The binder covered a surface of a DUF2203 family protein from a Planctomycetota bacterium that comprised the strand near its N-terminus, one face of a helix, and neighbouring strands and loops rich in hydrophobic side chains. All structures and binding effects described here were computed rather than measured, and may be mistaken.

Target sequence: MDDLNTTSEVLDVATARQRLTEVRPVVETIMHLAREARATDAQRAEAVRLGDRALENQLNSGLADKRTELQERIRELNRLGAILKDPMNGLIDFYTWAGGDMAFLCWRHGEDTIEYWHGLEDGYPGRRPVAELGEPS

Starting 93-residue minibinder: GRSIEELSREELIDVFKHAQIFIALMEAGRDPRTRRVVHFNPFLVEDPDERIEELRIALSYAEEVAEAASPSGGSPSPEARRYARRIRRILRR

The predicted pose of the binder on its target:
Amino acid sequence: MDDLNTTSEVLDVATARQRLTEVRPVVETIMHLAREARATDAQRAEAVRLGDRALENQLNSGLADKRTELQERIRELNRLGAILKDPMNGLIDFYTWAGGDMAFLCWRHGEDTIEYWHGLEDGYPGRRPVAELGEPS
Amino acid sequence: GRSIEELSREELIDVFKHAQIFIALMEAGRDPRTRRVVHFNPFLVEDPDERIEELRIALSYAEEVAEAASPSGGSPSPEARRYARRIRRILRR
Repeated sequence: MDDLNTTSEVLDVATARQRLTEVRPVVETIMHLAREARATDAQRAEAVRLGDRALENQLNSGLADKRTELQERIRELNRLGAILKDPMNGLIDFYTWAGGDMAFLCWRHGEDTIEYWHGLEDGYPGRRPVAELGEPS
Repeated sequence: GRSIEELSREELIDVFKHAQIFIALMEAGRDPRTRRVVHFNPFLVEDPDERIEELRIALSYAEEVAEAASPSGGSPSPEARRYARRIRRILRR
């Protein structure tokens, strides 16, 4: 039976940056799948409105397939220590320590590397530069 | 109190987020050599009924983590207790 959870490693900035090489293509696949699933769901909703049961059933099957693939890619992401936050925009976090407090390192697809962190509740809008974490003492 | 099946989608997301933050806060320092957090991933769940079950599992795990801390003489931090209160408020417990 597949677990609905994973054990995520708490990473420092350097390790998370190294993981990004493997994480980036997985995120790109997730983004593609998420966008396709949204488009297919819109088509399914229209088929329902039109009463086209055969098309609705076909689109439901396609959605199930895409969601199964998405699950597999998310599990792959989690094995690398990354936590998916926004599949459409390719937003991920890694658990980290910020001055003795648990926090997230934050990366969005399109950024060259991990440059930001935020508190557990702050999310993307609350991002601060990792340079603020300072030198290890 | 409310059952989790009675919650709106927004309330389910809030309870799930608060439970996950609580788990992370309680597990911090639990094993300093590995420093791992059990993370419940909502994007692994496509079926609404399975999403409710994932929330039940996450809440049960949050209780386990809280109980494990008690034998070591530790109480949840003030921050962790705030998240526990937020969860109970939504569930009206």

A short binder strand paired with the target's N-terminal strand, and the loop after it reached the target helix. The binder's first helix lay against target Tyr95, Trp97, Met102 and Leu120, while its third approached target Glu121. Each mutant carried swaps in the binder and was compared with the current lead, initially the starting design.

The first mutant, F40Y+Y83I, replaced a loop phenylalanine resting on target Asn5 and a third-helix tyrosine hydrogen-bonded to target Glu121. Relative to the current lead, it was predicted to be a far poorer binder. It had no reliable docked position. Isoleucine could not have kept the hydrogen bond, but either swap might have been responsible.

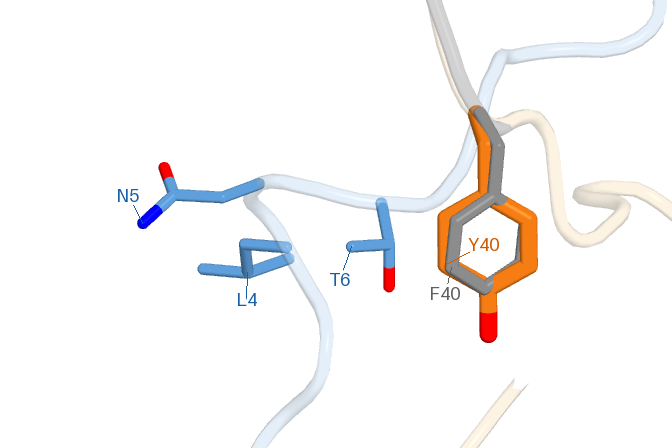
F40Y beside target Leu4, Asn5 and Thr6, with the old side chain gray, the new one orange and target residues blue. Dashes in these pictures mark polar contacts in a single prediction; only those that persist from model to model count as bonds in the text.

F40Y+S77M combined the same swap beside target Asn5 with one at Ser77, a binder loop residue without steady target contact. Following these swaps, the binder was expected to bind much less tightly. Its placement was uncertain, so no contacts explained the loss.

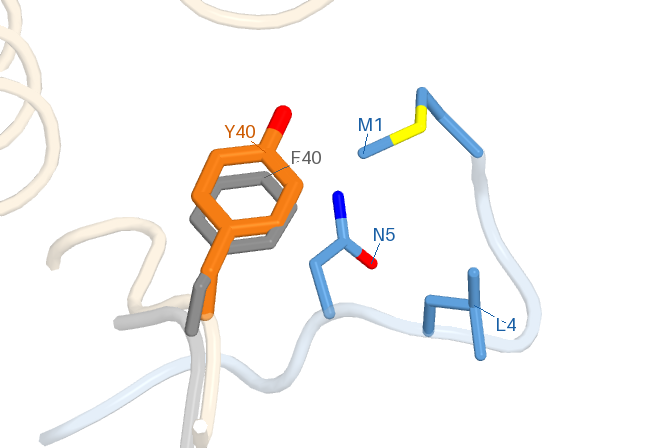
F40Y with target Met1, Leu4 and Asn5.

F40Y+F43Y added hydroxyls to two loop rings, Phe40 at target Asn5 and Phe43 against target Leu84, Lys85 and Pro87. Predicted binding was severely impaired. No dependable complex emerged. F40Y, common to the mutants so far, appeared poorly tolerated in the starting background, although it had not been tested alone.

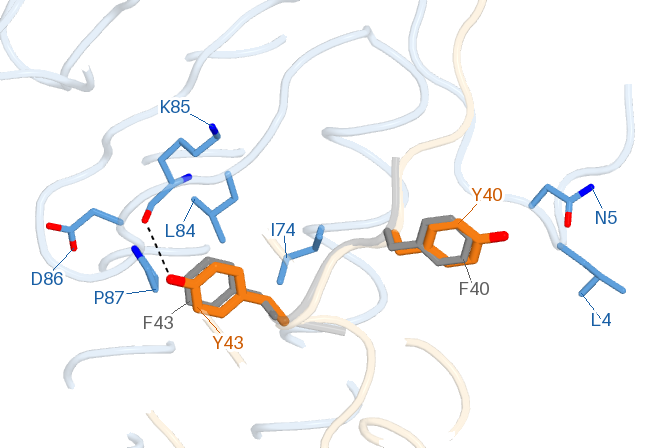
F43Y and F40Y near target Leu4, Asn5, Leu84, Lys85 and Pro87.

V38S+I52V changed binder Val38, a strand residue touching target Asn5, and Ile52, which had no steady contact from the second helix. The pair made the design a much weaker binder in the prediction. Its docking was unresolved. Serine favors strands less than valine does and may have loosened the pairing with the target.

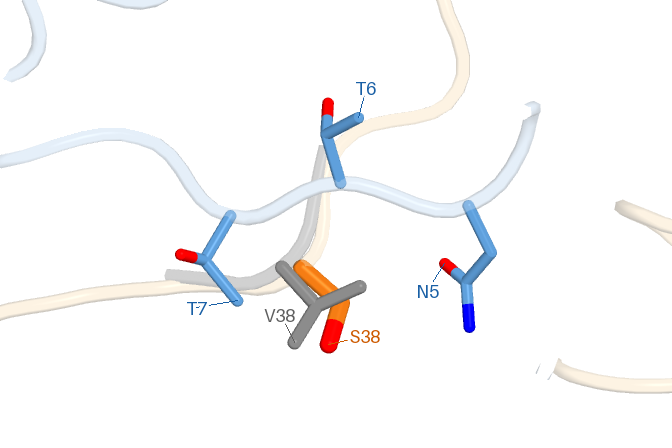
V38S alongside target Asn5, Thr6 and Thr7.

I21V+H39S shortened binder Ile21, which lay on target Leu120, and His39, which touched target Ile83 and hydrogen-bonded to Tyr95 and, backbone to backbone, Thr6. The mutant was predicted to bind far less tightly. It could not be placed with confidence. Serine could retain a backbone bond, but probably could not fill the space left by the ring.

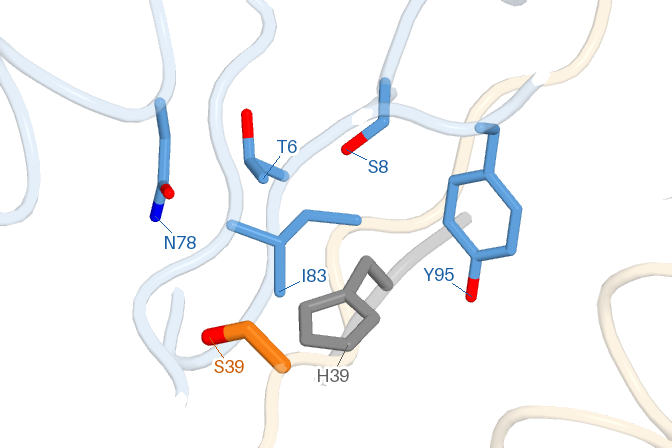
H39S, laid onto the earlier design's pose, with target Thr6, Ile83 and Tyr95.

F43Y+Y83E altered the binder ring against target Leu84, Lys85 and Pro87, together with the tyrosine bonded to target Glu121. Modelled binding was improved, and this mutant became the current lead. Tyr43 stayed against target Leu84 and Pro87. Glu83 sat close to Glu121, an unfavorable pairing of like charges, but binder Arg82 took over the salt bridge to Glu121 from Arg86, and binder Glu79 also came into contact. The backbone of binder Thr34 gained a hydrogen bond to target Trp97, while Arg35 lost contact with Trp97 and Val38 with Asn5. These rearrangements may have outweighed the repulsion, though neither swap could be credited alone.

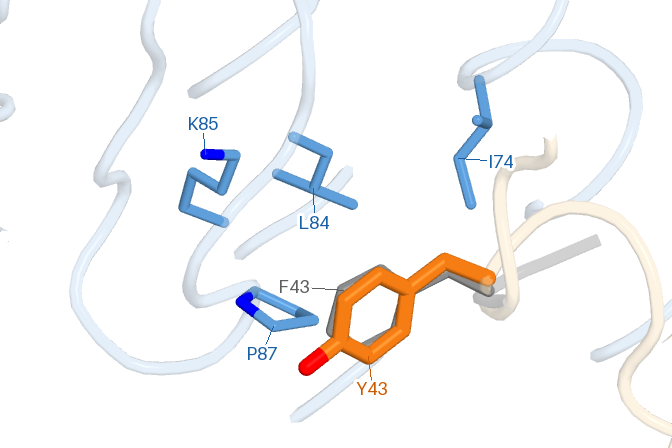
F43Y among target Ile74, Leu84, Lys85 and Pro87.

K17M+F40Y changed binder Lys17, which by then had no steady contact from the first helix, and Phe40, which only grazed target Leu4. Relative to the current lead, the result was a better predicted binder, and it became the new lead, carrying all four swaps. Met17 leaned on target Lys85, Tyr40 contacted Leu4 and Asn5 and hydrogen-bonded to the latter, and binder Arg86 regained its salt bridge to Glu121. Uncharged methionine plausibly suited the vicinity of a target lysine better than another lysine did. Given its earlier showing, any benefit from F40Y seemed to depend on the surrounding sequence.

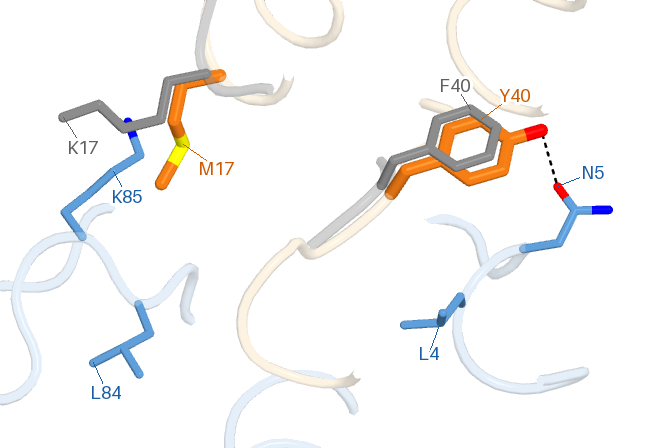
F40Y and K17M with target Leu4, Asn5, Leu84 and Lys85.

M17K+Y43F reverted binder Met17, at target Lys85, and Tyr43, which in the current lead hydrogen-bonded to the Lys85 backbone and touched Leu84 and Pro87. Following the reversions, the binder was expected to hold the target much less tightly. Lys17 made no steady contact, and Phe43 kept the packing without the hydrogen bond. Binder Ile21 gained contact with target Glu121, but Tyr40 lost Asn5 and binder Asn41 lost its bond to target Asn78, suggesting that the loop's contacts were interdependent.

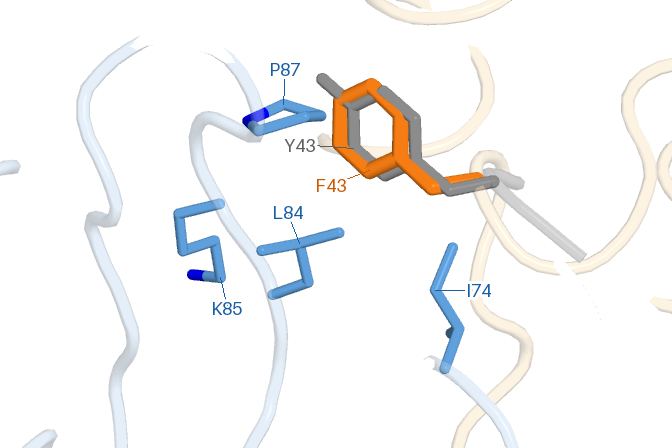
Y43F beside target Ile74, Leu84, Lys85 and Pro87.

E54A+E83I removed two binder carboxylates, one on the second helix against target Leu4 and one beside target Glu121. Computed binding was heavily impaired. Both new side chains kept those contacts, and binder Val38 again touched target Asn5, but binder Arg36 lost its hydrogen bonds to target Thr7 and Arg86 its salt bridge. Relieving the like-charge pairing was evidently not enough; Glu83 may have helped position the nearby arginine.

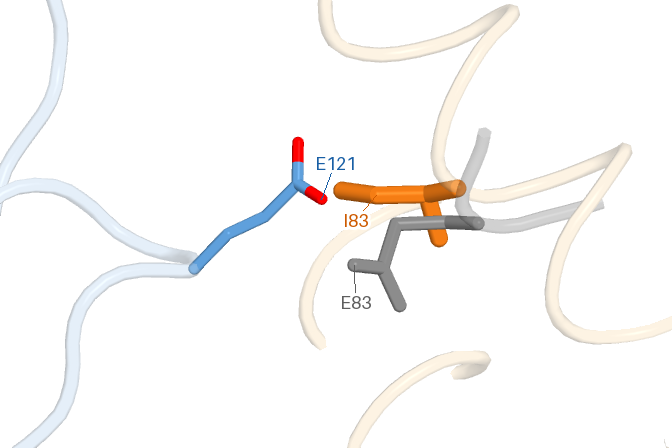
E83I next to target Glu121.

H39A+E46M replaced binder His39, which contacted target Thr6, Ile83 and Tyr95, and Glu46, a loop residue against target Arg67. This made the design a far poorer predicted binder than the current lead. No reliable arrangement was found. As with serine, alanine at position 39 would have forfeited the ring's packing and its bond to Tyr95, while methionine removed a charge complementary to Arg67.

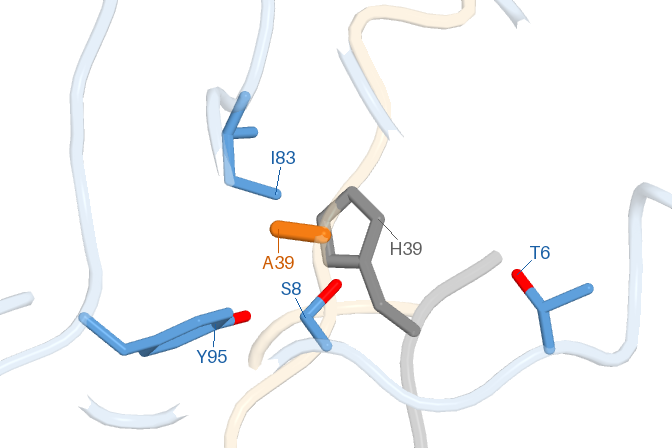
H39A, overlaid on the earlier design's pose, with target Thr6, Ser8, Ile83 and Tyr95.

E79S+E83I exchanged the two third-helix glutamates that touched target Glu121. With these swaps, the binder was predicted to bind much more weakly. Its position on the target was undetermined. Since glutamates can pair with arginines along a helix, their removal may have unsettled binder Arg82 and Arg86.

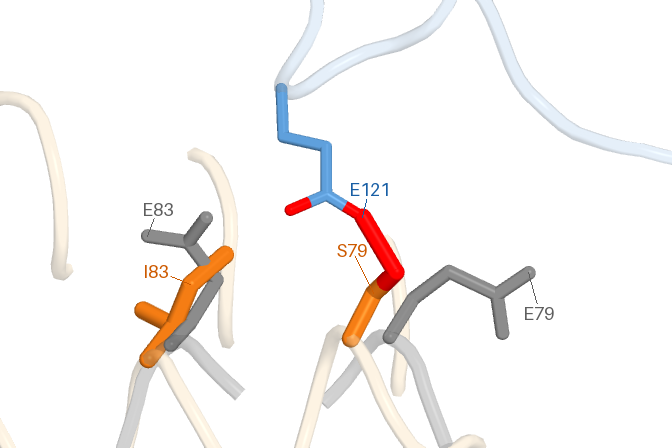
E83I and E79S near target Glu121.

P32I+Y43F changed binder Pro32, a loop residue that brushed target Trp97, and Tyr43, which was bonded to the target Lys85 backbone. Binding was greatly impaired in the model. The mutant lacked a trustworthy docking. Loss of the tyrosine hydroxyl was again a candidate cause, as was greater loop flexibility without the proline.

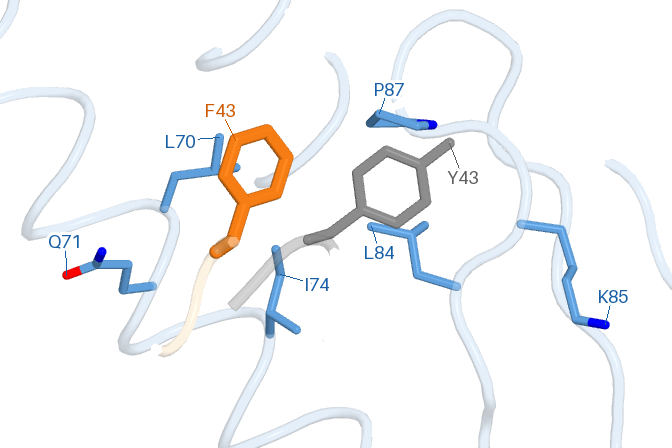
Y43F with target Ile74, Leu84, Lys85 and Pro87.

L44M+E54M altered binder Leu44, which nestled among target Leu4, Ile74 and Arg75 with its backbone bonded to Gln71, and Glu54, which also touched Leu4. Compared with the current lead, the mutant was a much poorer binder by prediction. Its contacts could not be assigned. Methionine preserved hydrophobicity at position 44, so the site may have required leucine's branched shape, unless the loss came from position 54.

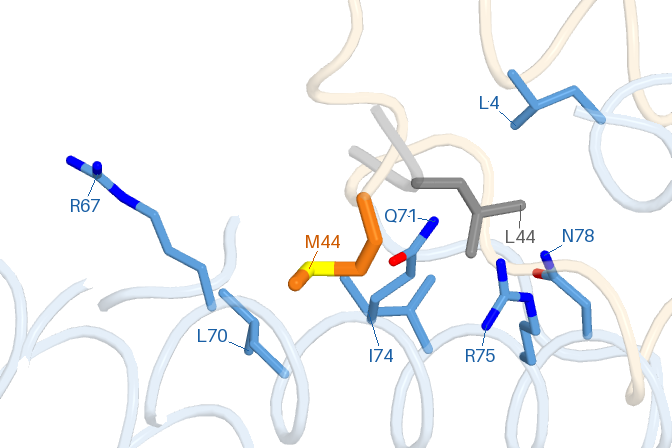
L44M, placed in the earlier design's pose, among target Leu4, Gln71, Ile74 and Arg75.

E79S+E83Q replaced both binder glutamates at target Glu121 with neutral polar residues. Following the swaps, the binder was expected to bind far less tightly. Ser79 hardly reached Glu121, whereas Gln83 hydrogen-bonded to it, and binder Arg36 gained contact with target Glu9. These seemingly favorable contacts did not explain the decline.

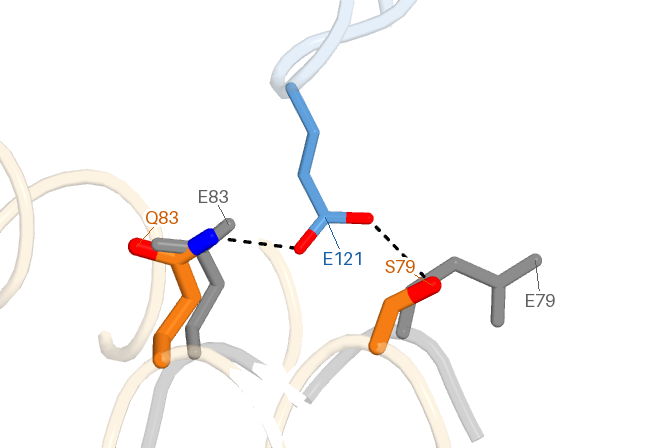
E83Q and E79S beside target Glu121.

L44D+E83R put a negative charge in place of binder Leu44, at target Leu4, Ile74 and Arg75, and reversed the charge of Glu83, beside target Glu121. Predicted binding was sharply impaired. No binding mode was established. Burying aspartate among hydrophobic groups was probably costly, and Arg83, though complementary to Glu121, would have joined arginines already on that helix.

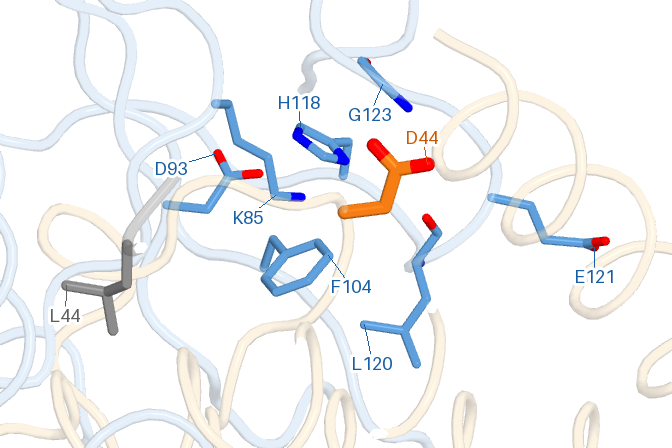
L44D, laid onto the earlier design's pose, with target Lys85, Phe104, Leu120 and Glu121.

A24R+R33M changed binder Ala24, on the first helix against target Tyr95, and Arg33, a loop residue that skimmed target Trp97. The swaps produced a far weaker predicted binder than the current lead. Its placement was unreliable. A long, charged arginine probably did not fit where alanine had let the helix approach the aromatic ring closely.

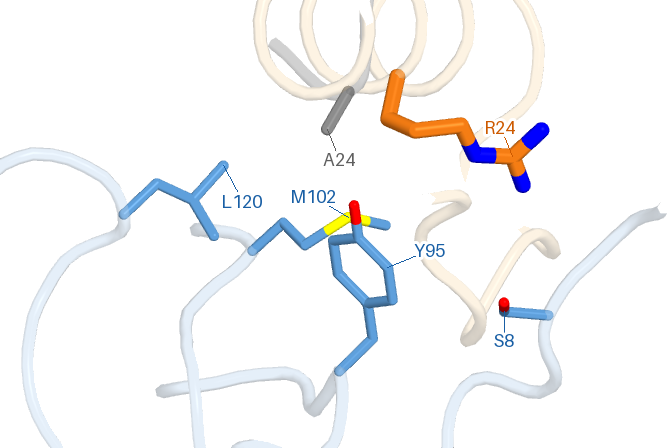
A24R, superposed on the earlier design's pose, with target Tyr95, Met102 and Leu120.

P32W+R36E replaced binder Pro32, at the edge of target Trp97, and Arg36, which hydrogen-bonded to both the side chain and the backbone of target Thr7. The resulting binder was predicted to bind much less tightly. It adopted no dependable position. Glutamate may have disrupted those bonds and been repelled by nearby target Glu9, and tryptophan may have distorted the loop.

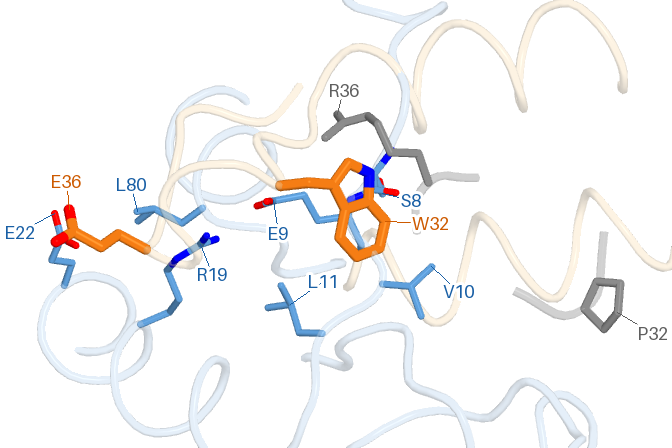
R36E and P32W, overlaid on the earlier design's pose, near target Ser8, Glu9 and Val10.

R35N+E50Y changed binder Arg35, whose backbone paired with that of target Val10, and Glu50, a second-helix residue without steady contact. Computed binding was severely impaired. The complex was poorly defined, and the earlier contacts offered little explanation, since asparagine could in principle have made the same backbone bond.

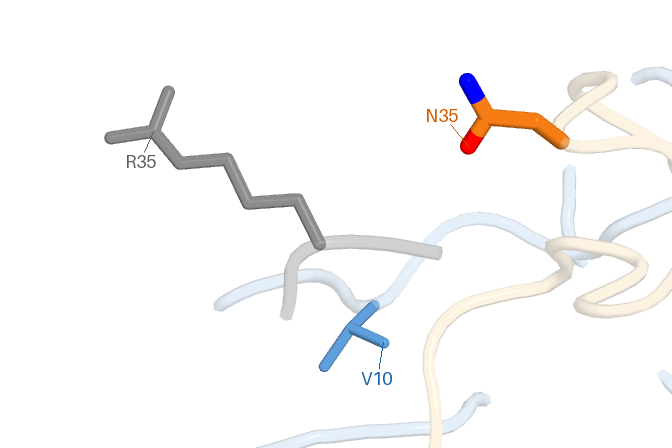
R35N beside target Val10.

The best design overall carried K17M+F40Y+F43Y+Y83E. It was predicted to bind far better than the starting design, with a confidently modelled interface.

Final sequence: GRSIEELSREELIDVFMHAQIFIALMEAGRDPRTRRVVHYNPYLVEDPDERIEELRIALSYAEEVAEAASPSGGSPSPEARREARRIRRILRR

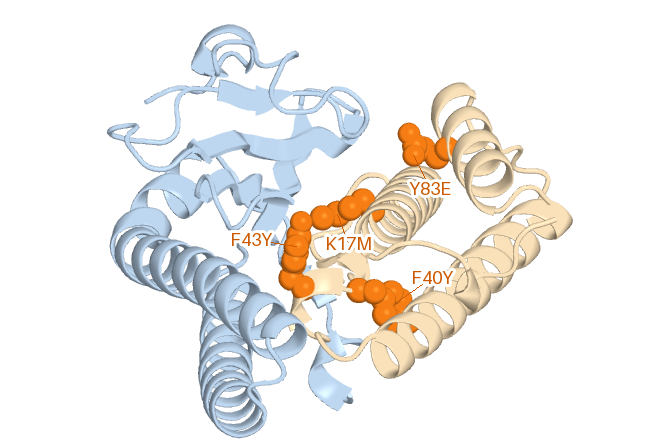
The whole final complex, with the target pale blue, the binder pale orange and side chains that differ from the start shown as orange spheres.

The predictions favored a binder that paired its backbone at Arg35, Val37 and His39 with target Val10, Ser8 and Thr6, with Arg36 bonded to Thr7 and the His39 ring against Ile83 and Tyr95. In the following loop, they favored tyrosines able both to pack and to hydrogen-bond, at position 40 for target Leu4 and Asn5 and at 43 for Leu84, Lys85 and Pro87. That loop also set Asn41 at target Asn78, a branched hydrophobic Leu44 at Ile74 and an acidic Glu46 at Arg67. The first helix presented uncharged Met17 to target Lys85, small alanines at 24 and 28 to Tyr95, Trp97 and Met102, and Ile21 and Leu25 to Leu120. At target Glu121, the preferred arrangement combined salt bridges from Arg82 and Arg86 with glutamates at 79 and 83, despite the like charges.

The predictions disfavored mutants that shrank His39, enlarged Ala24, replaced Leu44, reversed the charge of Arg36, removed the Tyr43 hydroxyl or replaced Glu83, as well as those adding Tyr40 to the starting background. Because every mutant carried two swaps, these preferences applied most securely to the combinations tested.